# Designing an antibody Fv against an ArsR family regulator

The target is an ArsR family transcriptional regulator from Haloferacales.

Target sequence: MRLRRPTDFLILDVLSDGERNTGANIADLIERDRGYVNTQLPTIEDQGFVKKIGPHQNSGLYQITPLGIAAVQKQSLYSESEDEFETAIRELADQIEITRPSVTIHK

Starting Fv, with heavy chain (HC) and light chain (LC) each numbered sequentially: VH: QITLKESGPTLVKPTQTLTLTCTVSGFSLTDYSVHWIRQPPGKALEWLGVISFSGRTRYNAAFMSRLTITKDNSKNQVVLTMNNMDPVDTATYYCARIDDESPALGYWGQGTLVTVSS VL: DIQMTQSPSSLSASVGDRVTITCKASQDILEELAWYQQKPGKAPKLLIYDADSRATGVPDRFSGSGYGTDFTFTISSLQPEDIATYFCQQSYEYPYTFGQGTKLEIK

Backbone model:
């Protein structure tokens, strides 16, 4: 598993509110080039930290996964031991649920 | 093929305004920032500033009072303007873009020497 | 601003020698350090990014290491075409800052 520091963790941190976002918005928020962020997003997705949100195949929208949230929570461990990091984030991810917002209409 | 090329005057008189144009090819200015860097003869490189893919600018505080960076995305041009030039501003000026794999500067123009003298 | 201090300022070595240059950042920059080669009259050429990763097309004899504040650049077996000035640069935060350079000569 390969995460670039700080950039990949900045991407995950911005997405940690569970909201969907585009590469362009992420790039602006973390102050990195859109092209660079768009290069990193597929590699982060392939590792299971984010997913593309459909139904359109090329929607450009990404959302963090439970594993991605766990990675942000354990990021200090990544520098110390990649094996312990991977074990810790997989265990923590099992305890994470990402829910959709609900809408309440009050008269 | 990604290229950047600086163009503009090579001789400027003290107090005048320098205007340099960086023309880019092989990538879109809506995807990548362009940085300006200079190097006085025999001295270290100095980062001047950047214009982001979205048009935001950041300037080195040492130059920000007299430095402006603008761009025209459709023309693939980034323009550096530096007011009140002084002989100490004599340097080779470069425009650059980050590498494909990191925020390090992987693509540089050939540079243009600007001499400031009477 | 983050200051980058290189050592030595100049170095003379023979073809085939192992050459080592160091760079110290005034504050923690994680792995956001690059090494460049610059020949007279030419633009800088990126050799190493993320402290230890070779840029595309860069020969295996060039390597880097380090994390945090202390970084090392190594040429494992010096070649005649390696005569140049070498310098480090941090990309952790703006303004980007550069080391003063190390002039490498062949004796």
């Amino acid at each position: 598993m390969r995460l670039r520091r700080p950039t990949d963790f900045l991407i995950l941190d911005v997405l940690s509110d569970g909201e969907r976002n585009t590469g362009a918005n992420i790039a602006d928020l973390i102050e990195r080039d859109r092209g660079y962020v768009n290069t990193q997003l597929p590699t982060i997705e392939d590792q299971g930290f984010v997913k593309k949100i459909g139904p359109h195949q090329n929607s450009g929208l990404y959302q963090i996964t439970p594993l991605g949230i766990a990675a942000v929570q354990k990021q200090s461990l990544y520098s110390e031991s990649e094996d312990e990091f991977e074990t810790a984030i997989r265990e923590l991810a099992d305890q994470i649920e990402i829910t959709r917002p609900s809408v309440t209409i009050h008269k | 093929q990604i290229t950047l090329k600086e163009s503009g005057p090579t001789l400027v008189k003290p107090t005048q305004t320098l205007t340099l144009t960086c023309t880019v090819s092989g990538f879109s200015l809506t995807d990548y920032s362009v940085h300006w860097i200079r190097q006085p003869p025999g001295k270290a490189l100095e980062w001047l500033g950047v214009i982001s893919f979205s048009g935001r600018t950041r300037y080195n505080a040492a130059f920000m009072s007299r430095l402006t960076i603008t761009k025209d995305n459709s023309k693939n041009q980034v323009v550096l303007t530096m007011n009140n030039m002084d002989p100490v501003d004599t340097a080779t000026y470069y425009c650059a873009r980050i590498d494909d794999e990191s925020p390090a500067l992987g693509y540089w123009g050939q540079g243009t020497l600007v001499t400031v003298s009477s | 601003d983050i200051q980058m201090t290189q050592s030595p300022s100049s170095l003379s070595a023979s073809v085939g020698d192992r050459v080592t240059i160091t760079c110290k950042a005034s504050q923690d920059i994680l792995e956001e350090l690059a090494w460049y080669q610059q020949k007279p009259g030419k633009a800088p050429k990126l050799l190493i990014y993320d402290a230890d990763s070779r840029a595309t097309g860069v020969p295996d004899r060039f390597s880097g290491s380090g994390y945090g504040t202390d970084f090392t650049f190594t040429i494992s077996s010096l070649q005649p075409e390696d005569i140049a000035t070498y310098f480090c640069q941090q990309s952790y935060e703006y303004p980007y800052t550069f080391g003063q350079g190390t002039k490498l000569e062949i004796k």

All structures and effects on binding described here are computational predictions, not measurements.

## Step 1: HC D100A and LC L30M

What follows when HC Asp100 in CDR-H3 becomes alanine and LC Leu30 in CDR-L1 becomes methionine?

Result: The modelled interface improves greatly, and this design becomes the baseline. Leucine rests against target Pro6, while methionine also reaches Arg5. HC Ala100, like the aspartate, only grazes target Tyr36 and Thr39. Target Arg4 switches its salt bridge from HC Glu101 to LC Glu31, which also gains one with target Arg2. Neither change can be credited alone.

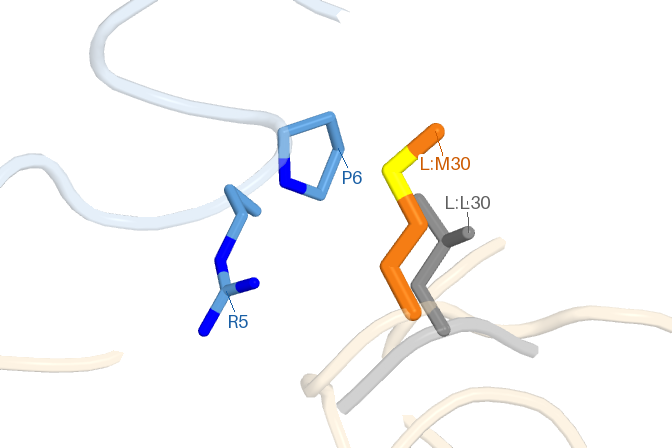
LC L30M beside target Arg5 and Pro6, with the old side chain gray, the new one orange and target residues blue. Throughout, dashed lines are the polar contacts of just the one model drawn; a bond that most other predictions lack is treated as absent in the text.

## Step 2: HC Y32S and HC E101L

How does the design respond to serine at HC 32 in CDR-H1 and leucine at HC 101 in CDR-H3?

Result: Computed binding drops sharply, so the baseline stays. HC Tyr32 lies against target Asp33 and Gly35, whereas HC Glu101 only brushes Tyr36, Thr39 and Gln40. Losing the aromatic ring is a plausible cause, but the variant cannot be placed reliably on the target.

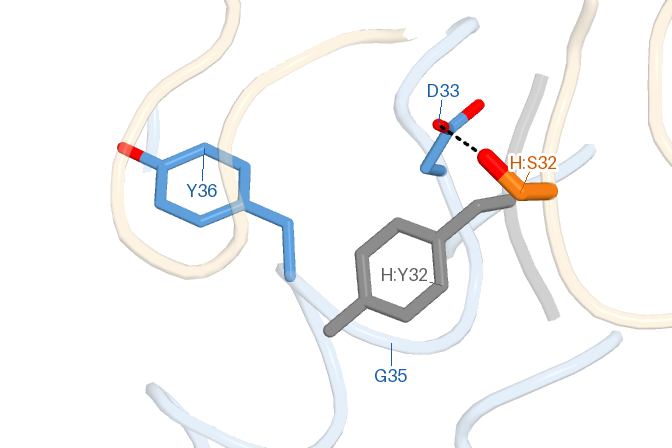
HC Y32S with target Asp33, Gly35 and Tyr36.

## Step 3: LC E31D

What does shortening LC Glu31 in CDR-L1 to aspartate do?

Result: The variant is a far poorer predicted binder and is dropped. Glutamate forms salt bridges with target Arg2, Arg4 and Arg5 and hydrogen-bonds to the Arg5 backbone. The new contacts are uncertain, but aspartate keeps the charge with one methylene less, which suggests that reach matters.

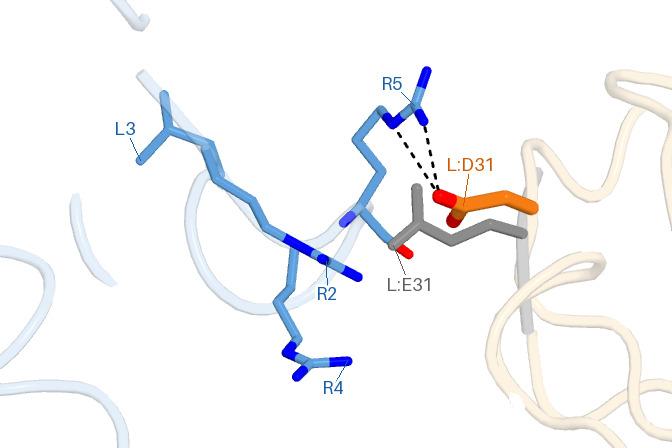
LC E31D with target Arg2, Leu3, Arg4 and Arg5.

## Step 4: HC G106S and LC M30L

What if HC Gly106 in CDR-H3 becomes serine while LC Met30 returns to leucine?

Result: The pair is computed to be strongly unfavorable and is discarded. HC Gly106 has no lasting contact with the target, while LC Met30 covers target Arg5 and Pro6. No trustworthy arrangement emerges for the variant. Serine might disturb its loop, the methionine might be missed, or both.

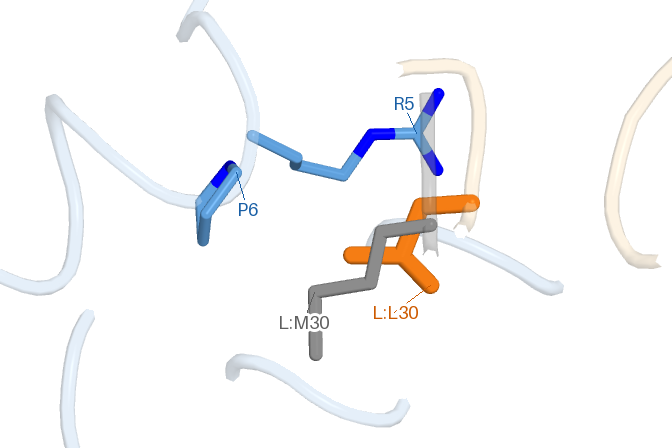
LC M30L near target Arg5 and Pro6.

## Step 5: HC D31N

How does neutral asparagine compare with HC Asp31 in CDR-H1?

Result: Computed binding is about the same, and the baseline stands. The salt bridge to target Arg34 disappears, but the backbone-to-backbone hydrogen bonds with Arg34 and Gly35 remain. The charge here appears dispensable.

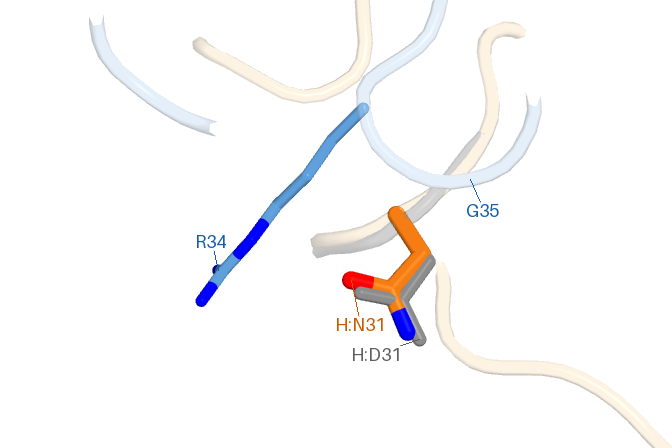
HC D31N with target Arg34 and Gly35.

## Step 6: HC E101Y

What comes of replacing HC Glu101 with tyrosine?

Result: The modelled interface holds roughly level, and the change is not kept. Glutamate skims target Tyr36, Thr39 and Gln40, while tyrosine settles against Thr39. This position seems to accept a ring without profiting from it.

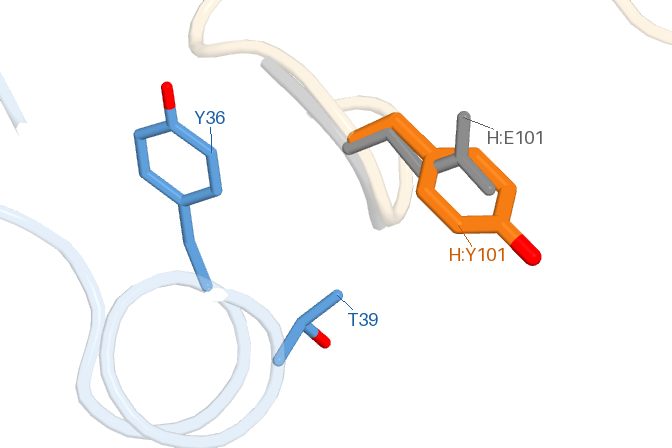
HC E101Y beside target Tyr36 and Thr39.

## Step 7: LC M30I

How does isoleucine, another hydrophobic residue, fare in place of LC Met30?

Result: The design is predicted to bind much more weakly, so methionine stays. Isoleucine still contacts target Arg5 and Pro6, and LC Tyr67 in the framework gains a hydrogen bond to Arg5. However, LC Glu31 loses its salt bridges to target Arg2 and Arg4, along with its packing against Arg4. Branching close to the backbone may shift this neighboring glutamate.

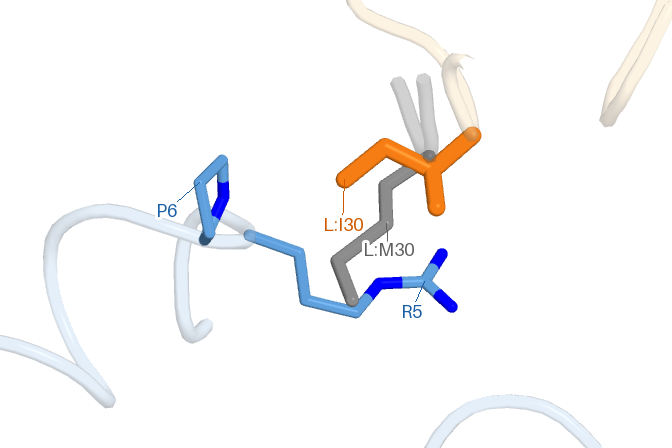
LC M30I with target Arg5 and Pro6.

## Step 8: HC S33G and HC A100S

What happens with glycine at HC 33 in CDR-H1 and serine at HC 100?

Result: Predicted binding hardly moves, and the baseline is retained. HC Gly33 gives up serine's side-chain hydrogen bond to target Asp33 but keeps the backbone one. HC 100 goes from light contact to a backbone hydrogen bond with target Thr39. The effects may each be small, or they may cancel.

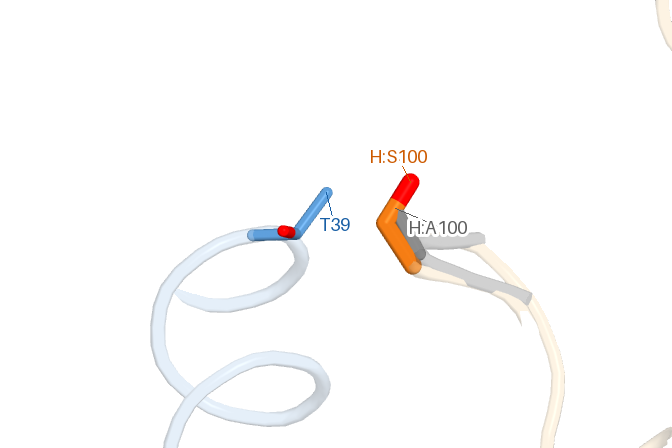
HC A100S next to target Thr39.

## Step 9: HC S102G and LC M30I

What is the effect of pairing isoleucine at LC 30 with glycine at HC 102 in CDR-H3?

Result: The modelled interface deteriorates markedly, and both changes are dropped. HC Gly102 keeps serine's faint contact with target Tyr36 and also brushes Arg4. LC Ile30 retains target Pro6 but loses Arg5, and LC Glu31 again lets go of target Arg2 and Arg4. Given step 7, isoleucine could account for the decline by itself.

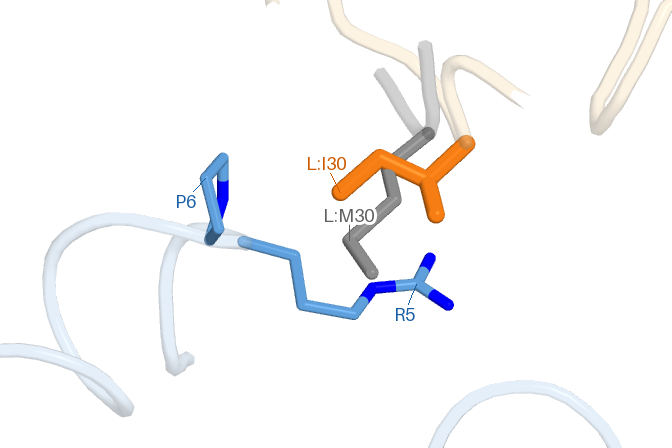
LC M30I alongside target Arg5 and Pro6.

## Step 10: HC Y32L and LC D52N

What if HC Tyr32 becomes leucine and LC Asp52 in CDR-L2 becomes asparagine?

Result: Computed binding falls steeply, leaving the baseline in place. The changes remove the ring lying against target Asp33 and Gly35 and the charge that pairs with target Arg2. Either loss could matter, and the variant's placement is too uncertain to show what replaces those contacts.

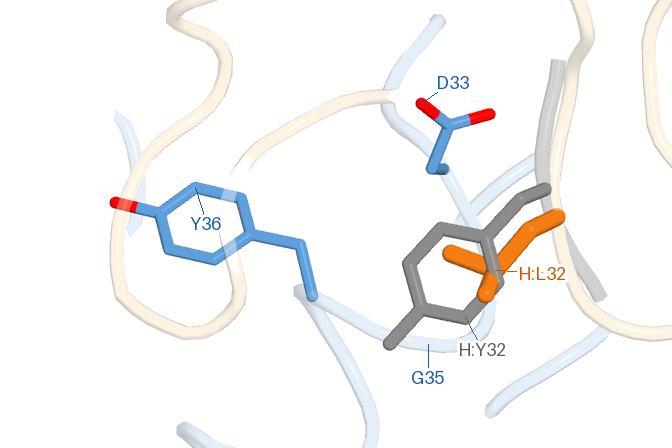
HC Y32L with target Asp33, Gly35 and Tyr36.

## Step 11: HC A100K

How does a long, positively charged lysine do at HC 100?

Result: The change is computed to be about neutral, and alanine stays. Where alanine only grazes target Tyr36 and Thr39, lysine hydrogen-bonds to Thr39 through its backbone. Its side chain finds no evident partner, which may explain the tolerance.

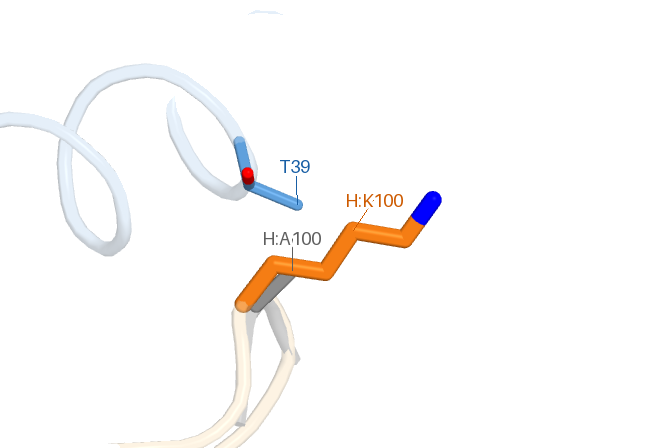
HC A100K near target Thr39.

## Step 12: LC S53D

What does aspartate do in place of LC Ser53 in CDR-L2?

Result: The design is predicted to bind more tightly and becomes the new baseline. Serine's hydrogen bond to target Arg4 gives way to salt bridges with Arg2 and Arg4, although LC Glu31 loses its bridge to Arg2. An added carboxylate plausibly suits the target's arginine-rich N-terminus.

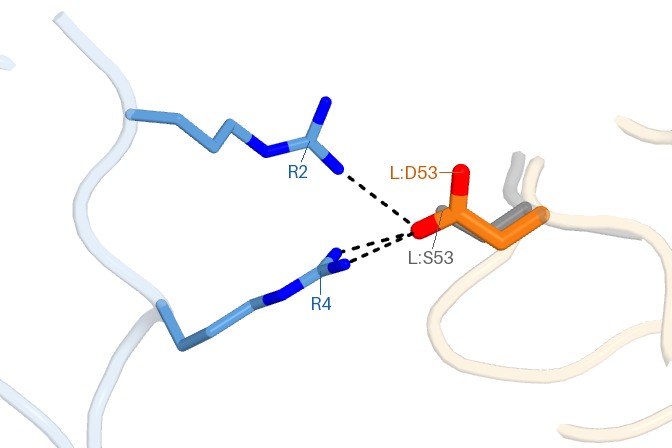
LC S53D with target Arg2 and Arg4.

## Step 13: HC D31Y and HC F53N

What follows from tyrosine at HC 31 together with asparagine at HC 53 in CDR-H2?

Result: The variant is a comparable predicted binder and is not adopted. HC Tyr31 keeps the backbone bonds with target Arg34 and Gly35, leans on both, and replaces the Arg34 salt bridge with a hydrogen bond. HC Asn53 trades phenylalanine's packing across target Ala27, Asp28, Asp33 and Arg34 for a hydrogen bond to the Arg34 backbone. Gains may offset losses.

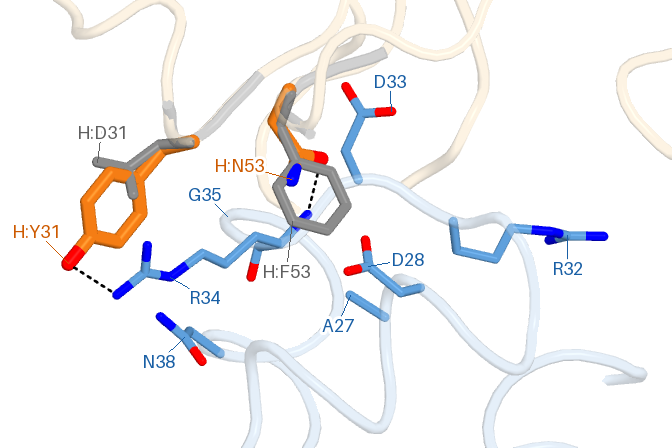
HC D31Y and HC F53N amid target residues including Ala27, Asp28, Asp33, Arg34 and Gly35.

## Step 14: HC S102K

How does the design fare with lysine replacing HC Ser102?

Result: Computed binding goes far down, so serine stays. Both residues make only glancing contact with target Tyr36. HC Ile98 loses its packing against that tyrosine, and HC Ala100 loses the backbone bond it makes to target Thr39 in this baseline. Meanwhile, HC Phe53 gains contact with target Ala24, and HC Glu101 with Thr39. Lysine may displace CDR-H3, though its own contacts do not explain the drop.

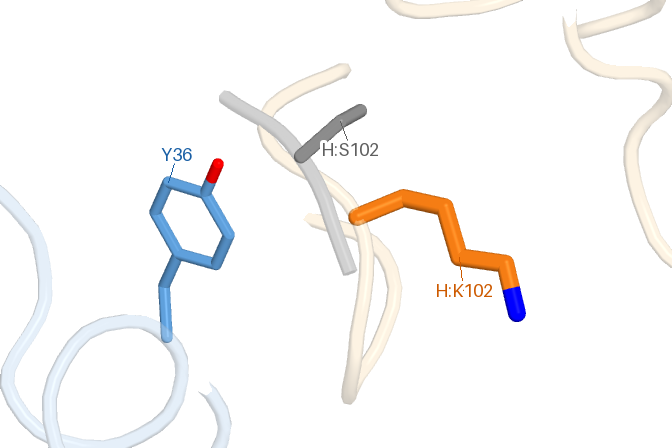
HC S102K beside target Tyr36.

## Step 15: HC I98F and HC A100D

What happens in CDR-H3 when HC Ile98 becomes phenylalanine and HC Ala100 returns to aspartate?

Result: The modelled interface deteriorates severely, and the pair is discarded. HC Phe98 keeps target Asp33 but loses Tyr36, while HC Asp100 exchanges the backbone bond to target Thr39 for contact with Gly35. HC Asp31 loses its backbone bonds to target Arg34 and Gly35, and HC Tyr32 comes off Asp33. New contacts from HC Thr30, HC Phe53 and LC Glu31 do not compensate. The pair may push CDR-H1 out of position.

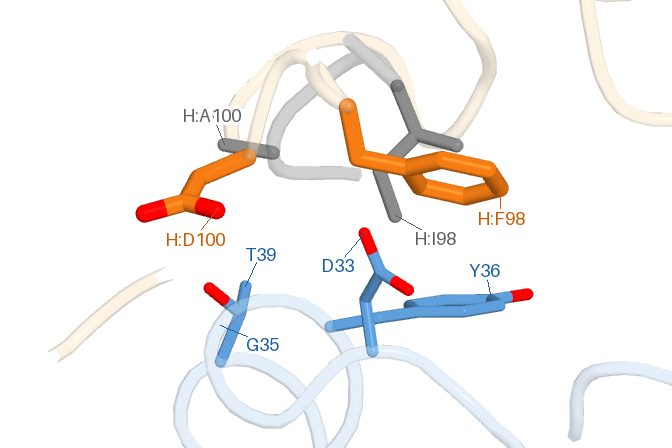
HC I98F and HC A100D with target Asp33, Gly35, Tyr36 and Thr39.

## The design with HC D100A, LC L30M and LC S53D

The best design is the baseline from step 12, a far better predicted binder than the start, with a confidently modelled interface.

Final sequence: VH: QITLKESGPTLVKPTQTLTLTCTVSGFSLTDYSVHWIRQPPGKALEWLGVISFSGRTRYNAAFMSRLTITKDNSKNQVVLTMNNMDPVDTATYYCARIDAESPALGYWGQGTLVTVSS VL: DIQMTQSPSSLSASVGDRVTITCKASQDIMEELAWYQQKPGKAPKLLIYDADDRATGVPDRFSGSGYGTDFTFTISSLQPEDIATYFCQQSYEYPYTFGQGTKLEIK

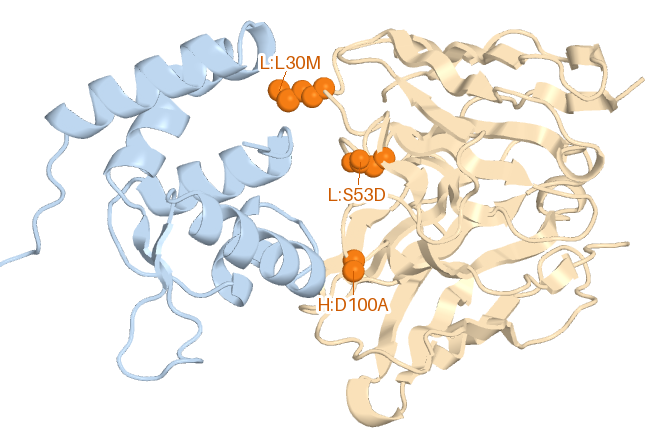
The whole final complex, with the target pale blue, the binder pale orange and the side chains of HC D100A, LC L30M and LC S53D as orange spheres.

## What this target wants from a binder

The predictions favor acidic side chains facing target Arg2, Arg4 and Arg5: the longer glutamate at LC 31, and aspartates at LC 50, 52 and 53. Beside them, they favor flexible methionine at LC 30 against target Arg5 and Pro6.

In the modelled complex, the heavy chain holds target Asp33 to Tyr36 through backbone hydrogen bonds from HC 31 and 33 and packing from HC Tyr32, Ile98 and Pro103. There is latitude at HC 31 and 101, and HC 100 accepts alanine, serine or lysine.

The predictions argue against aspartate at LC 31, isoleucine at LC 30 and lysine at HC 102. Replacing HC Tyr32, enlarging HC Ile98, restoring HC Asp100 or neutralizing LC Asp52 also looks risky, although each is tested only alongside another change.